The target is a TPR repeat protein from Sphingobacterium, possibly a single domain of it.

Target sequence: MGLHAKLRDAKRAEKDGKFEEAIQCYRSALKQDPLNIQAYSRLMVIFRKQKDYRSELKIINRAIENYQYVQTHHPGNRDPSSLKSATKELAQKLGLLDEKGAPVFQADHLSKWIKRAGTVQKKMS

Starting binder sequence: SLLEKVEEFAKEEQEKEFLLAGRALFSEELSEEEIKKAWKDFVDVLRRIFREGLAKTEEEAAALLAEYVKKKGFSKEEAALYYMGFAGVFDPQ

Here is the predicted structure of the unmutated complex.
Amino acid sequence: MGLHAKLRDAKRAEKDGKFEEAIQCYRSALKQDPLNIQAYSRLMVIFRKQKDYRSELKIINRAIENYQYVQTHHPGNRDPSSLKSATKELAQKLGLLDEKGAPVFQADHLSKWIKRAGTVQKKMS
Amino acid sequence: SLLEKVEEFAKEEQEKEFLLAGRALFSEELSEEEIKKAWKDFVDVLRRIFREGLAKTEEEAAALLAEYVKKKGFSKEEAALYYMGFAGVFDPQ
Repeated sequence: MGLHAKLRDAKRAEKDGKFEEAIQCYRSALKQDPLNIQAYSRLMVIFRKQKDYRSELKIINRAIENYQYVQTHHPGNRDPSSLKSATKELAQKLGLLDEKGAPVFQADHLSKWIKRAGTVQKKMS
Repeated sequence: SLLEKVEEFAKEEQEKEFLLAGRALFSEELSEEEIKKAWKDFVDVLRRIFREGLAKTEEEAAALLAEYVKKKGFSKEEAALYYMGFAGVFDPQ
């Protein structure tokens, strides 16, 4: 079964109130595509609504770990001081560096997930 | 040679890593298909630049690529993909 079909089945199960089935479908999609934003987002919402903070935190941390690994291992996200001058000039000409010379493009979801994980941990204590 | 570095980046393994990185950064702004299209366009642009002798150094290629990106009117996210490609070709460490 393809990724798109797994996500479709998960959405249908969620819409029908079959949340255990939806969770399994979304988890299956994540085994096939560990960066699937839709699957992470829907699982986070389902666990939050169920007030299952342990499961919510677990899936948030999994998303953080997978995104951090991919983001930190890409050459374009390295410290600008380690880049050749041509590469740095290109980033500057395209407006991709901030006032401090750091890249302006970061994973939007990563900071949001880190903040939510902190909130969920407080709810668990 | 510079063209050889482009061809090394054009390999399937590098495409897969580029797609993963692009999705990690821009999945809400760009579809996977748009990221794949940008990767292919980037490779083709650099191939043309070096095969046609338009640039002999990385600095000259960077200038031409910047002009190309600006002329196309890409979003900041799309422009970032071309920067990521350039870094992958010439700054792979």

Every structure and binding outcome described here is computed, and none has been measured.

## Mutant 1: P92E

The replacement P92E leaves predicted affinity about where it was. In the binder's C-terminal loop, proline only grazes the target's P75, and glutamate does the same, its charge finding no partner. The starting design remains the running best.

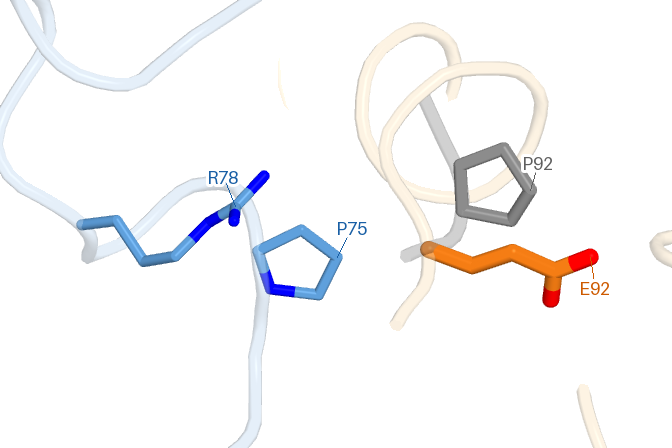
P92E near the target's P75 and R78, with the old side chain in gray, the new one in orange and target residues in blue. In every panel, a dashed line is a polar contact in that particular model; only those that persist from model to model count as bonds in the text.

## Mutant 2: A62E and Q93K

Together, A62E and Q93K are predicted to bind about as tightly as the running best. In binder helix 4, alanine just reaches the target's A86 and L90, whereas glutamate lies against A86, E89, L90 and K93 and forms a salt bridge with that lysine. At the binder's C-terminus, Q93K loses a backbone hydrogen bond to the target's R78. Gain and loss may cancel, but neither replacement is tested alone, and neither is kept.

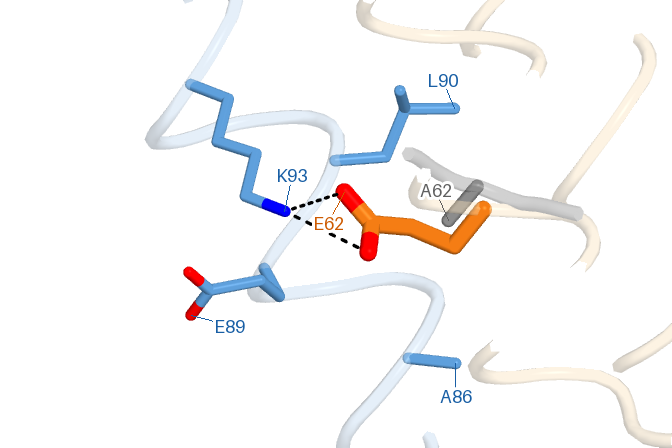
A62E beside the target's A86, E89, L90 and K93.

## Mutant 3: Y83H

With Y83H, predicted affinity holds steady. The tyrosine, in binder helix 5, hydrogen-bonds to the backbone of target G76 and nestles against G76, T87, A91, L96 and F105. The smaller histidine bonds to the backbone of T87 instead, giving up G76 and F105 but reaching L90. Neighboring binder residues pick up contacts with the target's F105 and L94, which may compensate. Tyrosine stays.

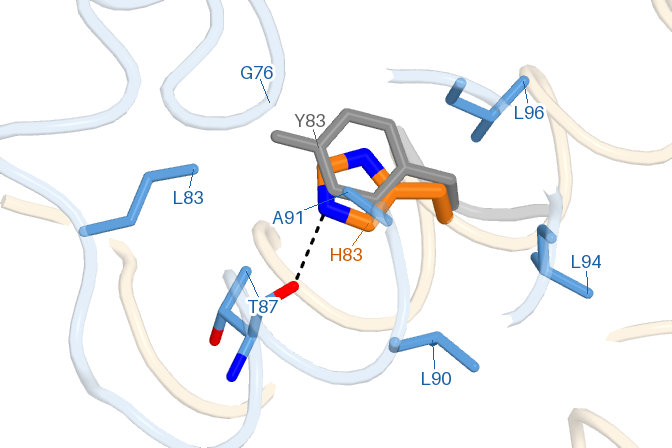
Y83H among the target's G76, L83, T87, L90, A91, L94 and L96.

## Mutant 4: A63G

A63G makes no appreciable difference to predicted binding. Either residue in binder helix 4 only brushes the target's K93, so the methyl group seems to contribute little. The binder's K76 gains a contact with target V104, but the running best stands.

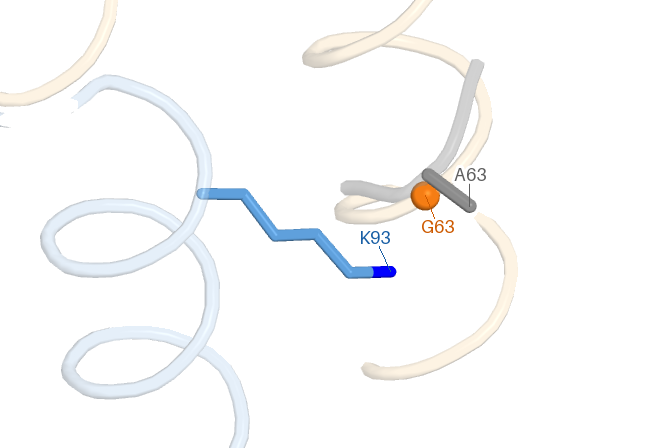
A63G next to the target's K93.

## Mutant 5: L25V and Y82W

The mutant carrying L25V and Y82W is predicted to bind much as the running best does. In binder helix 2, the shorter valine keeps leucine's contact with target F105 but loses Q71. In helix 5, tyrosine skims the target's L90, while tryptophan makes no lasting contact. The lost contacts appear dispensable, and neither replacement is carried forward.

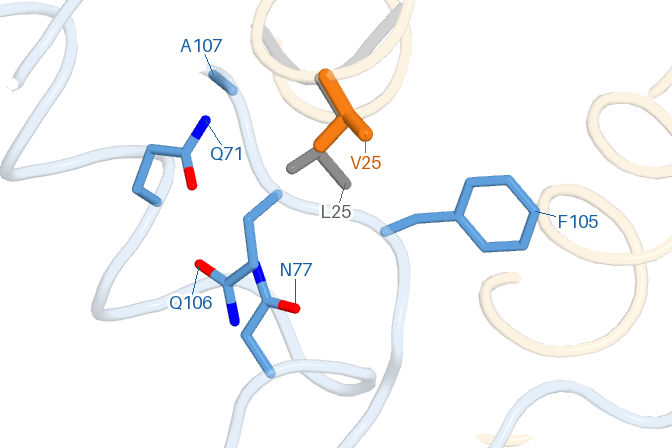
L25V with the target's Q71, N77, F105, Q106 and A107.

## Mutant 6: P92R

Predicted affinity neither rises nor falls appreciably with P92R. Arginine loses even the proline's faint contact with target P75. Since both charges are tolerated here, this loop position probably contributes little, and proline is retained.

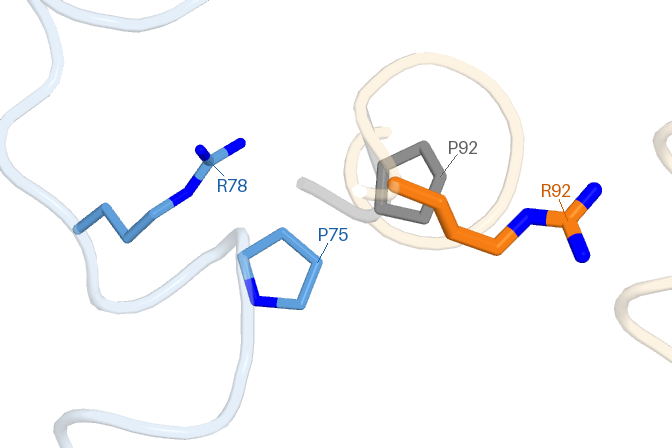
P92R near the target's P75 and R78.

## Mutant 7: L25Q

L25Q leaves the binding prediction essentially unchanged. Glutamine gives up leucine's contact with target Q71, but still rests against F105 and adds a hydrogen bond to its backbone. Leucine, valine and glutamine all reach F105, which may explain the tolerance of this helix 2 position. Leucine stays.

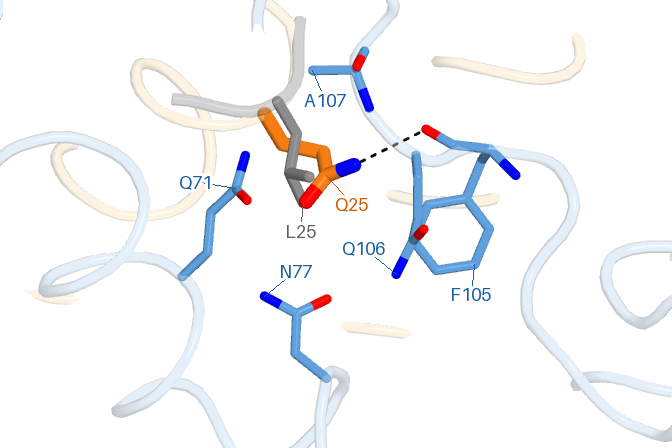
L25Q with the target's Q71, N77, F105, Q106 and A107.

## Mutant 8: F18N

For F18N, predicted affinity is about level with the running best, which is kept. In binder helix 2, asparagine turns phenylalanine's glancing contact with target H74 into a hydrogen bond. Elsewhere, the binder's Y83 loses its bond to target G76 and several nonpolar contacts shift, possibly offsetting any gain.

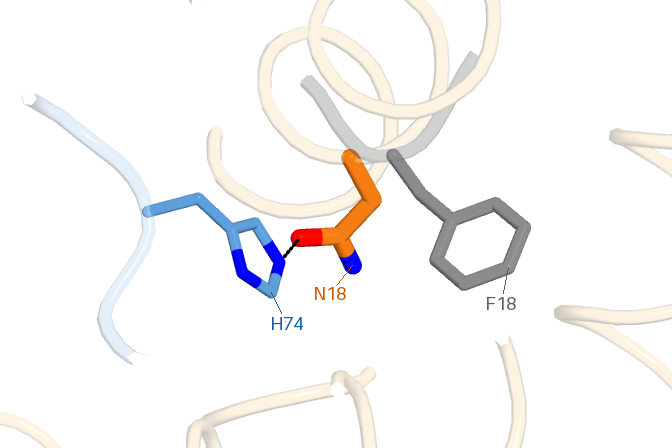
F18N beside the target's H74.

## Mutant 9: S27P

The S27P mutant is predicted to bind more tightly and becomes the running best. In the loop after binder helix 2, serine hardly reaches the target's I37, Y67 and H109, whereas proline sits against all three. Its nonpolar ring plausibly suits this aliphatic and aromatic patch better than a hydroxyl does, and its restricted backbone may also steady the loop.

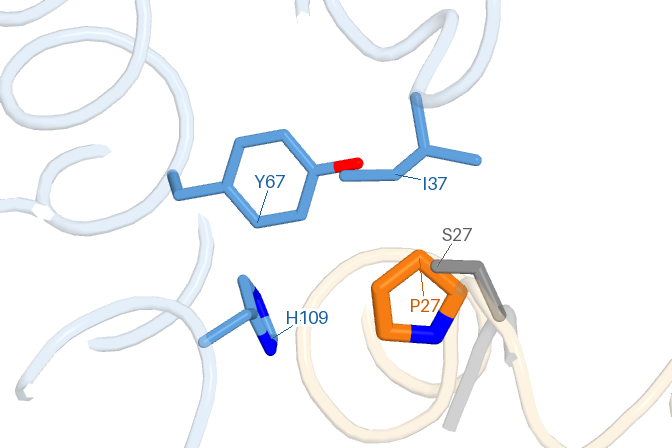
S27P with the target's I37, Y67 and H109.

## Mutant 10: R51K

R51K has no real effect on predicted affinity and is not kept. The replacement preserves a positive charge in binder helix 3, where neither side chain makes lasting contact with the target.

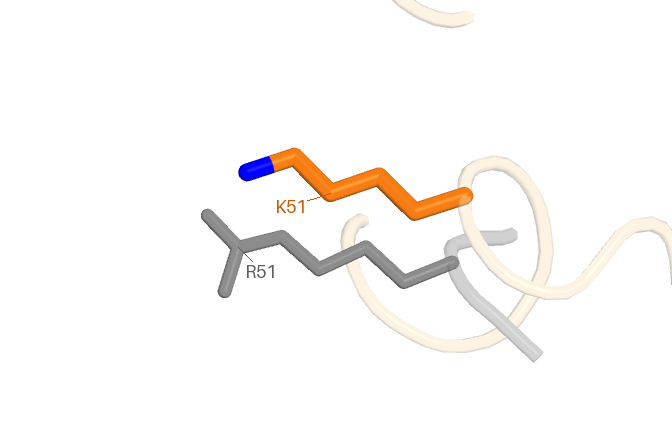
R51K, with no target residue close enough to be drawn.

## Mutant 11: L20F

With L20F, the binder is predicted to bind more weakly. In the running best, this helix 2 leucine lightly touches the target's L35 and V70, and phenylalanine presses against both. More nonpolar contact would ordinarily help, so the contacts do not explain the result. The rigid ring may be awkward to accommodate. Leucine is retained.

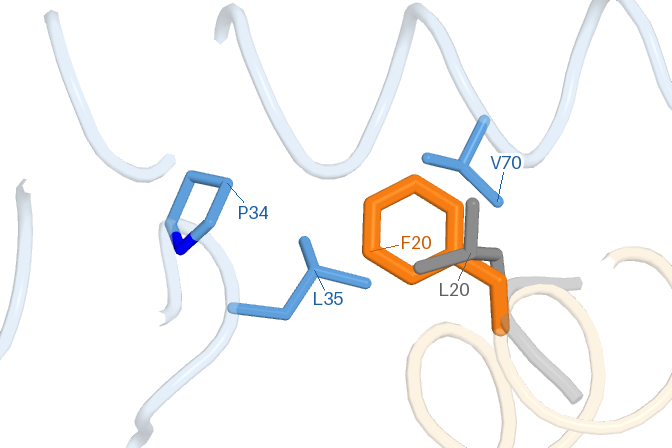
L20F near the target's P34, L35 and V70.

## Mutant 12: F18S

Predicted binding is much the same after F18S, and the running best stands. Serine, like phenylalanine, only grazes the target's H74. Taken with F18N, this suggests that the interface has little need for an aromatic ring at this helix 2 position.

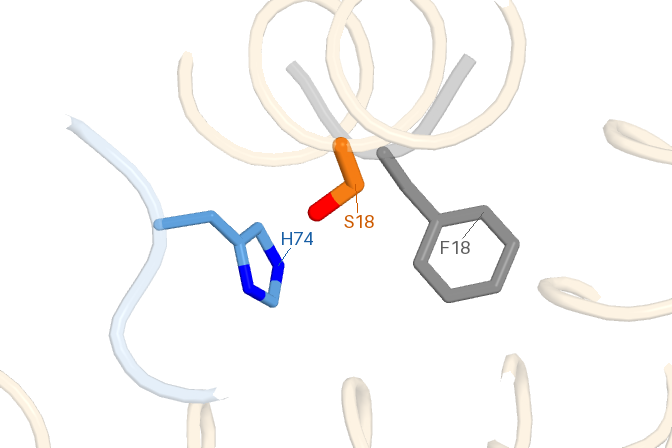
F18S beside the target's H74.

## Mutant 13: E28W

Predicted affinity rises with E28W, which joins S27P in the running best. Glutamate, in the loop after binder helix 2, lies against the target's I37, and tryptophan covers both I37 and S41. A broad indole ring is probably a better partner for isoleucine than a charged side chain, and it extends the patch begun by the adjacent proline. The binder's Q93 also recovers a backbone hydrogen bond to target R78.

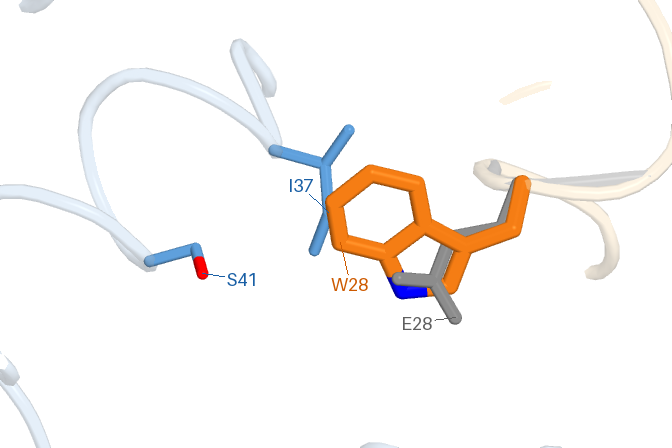
E28W with the target's I37 and S41.

## Mutant 14: E17A and A24S

Combining E17A and A24S, both in binder helix 2, gives a mutant predicted to bind more tightly, and both are carried forward. E17A removes a marginal contact with target H74. Serine at position 24 keeps alanine's contacts with the target's Y67 and V70 and its backbone hydrogen bonds to Q71 and H109, while also fitting against Q71. Meanwhile, the binder's Q93 trades its bond to target R78 for simple contact. A snugger fit at position 24 or the removal of a charge could each help, and their effects cannot be separated.

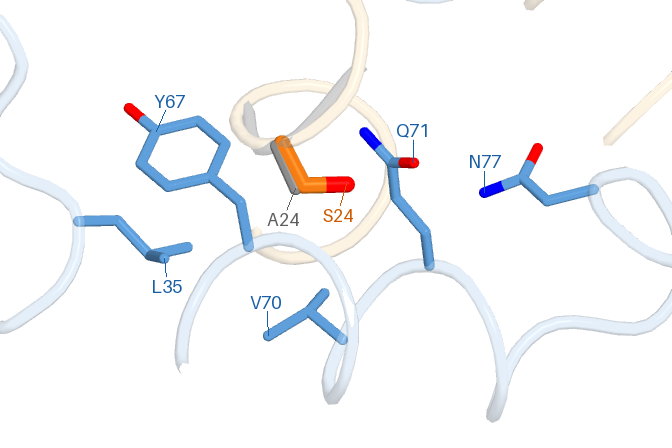
A24S among the target's L35, Y67, V70, Q71 and N77.

## Mutant 15: F74M

F74M leaves predicted affinity about the same and is set aside. Neither residue at this binder loop position engages the target consistently. The binder's A80 loses contact with target L96, at no evident cost.

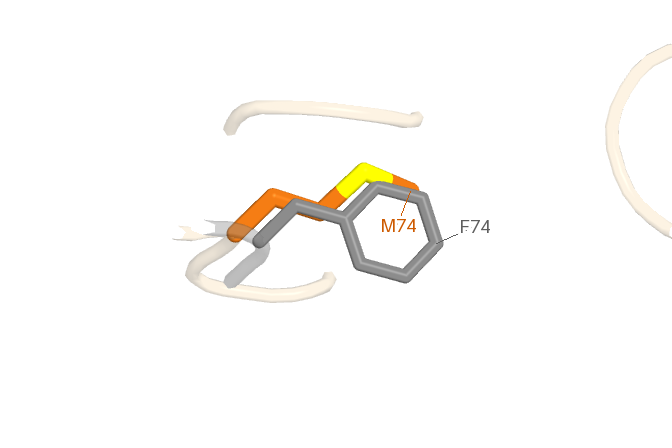
F74M, with no target residue close enough to be drawn.

## Mutant 16: A62T and K70E

The pair A62T and K70E, both in binder helix 4, is predicted to bind on a par with the running best. Threonine firms up alanine's slight contact with the target's A86 and L90. Glutamate loses the lysine's hydrogen bond to the backbone of target K93, as expected of a side chain that normally cannot donate one. The two effects may balance, and neither replacement is kept.

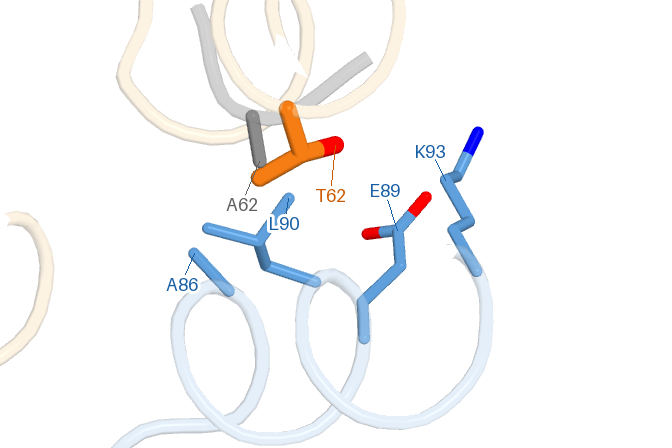
A62T beside the target's A86, E89, L90 and K93.

## What the target wants from a binder

The overall best design carries E17A, A24S, S27P and E28W. It is predicted to bind far more tightly than the starting design, with a confidently modelled interface.

Final binder sequence: SLLEKVEEFAKEEQEKAFLLAGRSLFPWELSEEEIKKAWKDFVDVLRRIFREGLAKTEEEAAALLAEYVKKKGFSKEEAALYYMGFAGVFDPQ

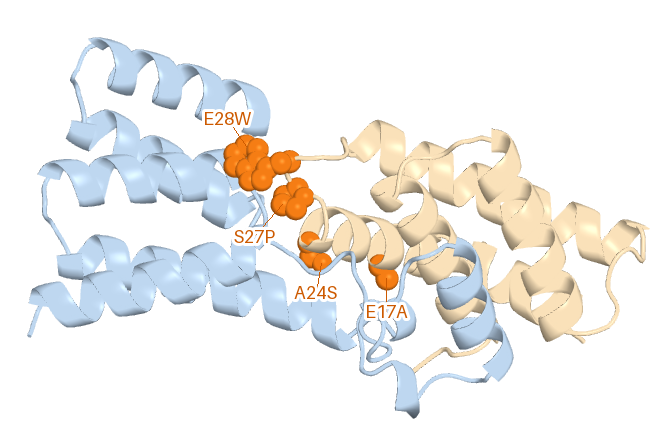
The whole final complex, with the target in pale blue, the binder in pale orange and side chains that differ from the start as orange spheres.

The predictions favor replacements in binder helix 2 and the loop that follows it. Proline at 27 suits the target's I37, Y67 and H109, and a large aromatic at 28 covers I37 and S41. A small residue at 24 fits against Y67, V70 and Q71, though serine's advantage is seen only together with A17. Nearby, the binder's R23 forms a salt bridge with target D33, and L25 and F26 meet target F105.

Helices 4 and 5 and the tail supply the rest of the modelled interface. The binder's nonpolar L65, V69, A80 and F86, with the ring of Y83, cover the target's A86, L90, A91, L94, L96 and F105. Acidic binder residues serve the target's K84 and T87, with E58 forming a salt bridge to the lysine and D91 hydrogen-bonding to its backbone and to the threonine. Most of these positions are never varied, so their preferences are inferred from structure alone, although 83 tolerates histidine.

The predictions disfavor phenylalanine at binder position 20, and they show no benefit from the replacements tried at 18, 25, 51, 63, 74 and 92. They also caution against judging a replacement by added contact alone, since a new hydrogen bond, salt bridge or nonpolar contact often leaves predicted affinity no higher.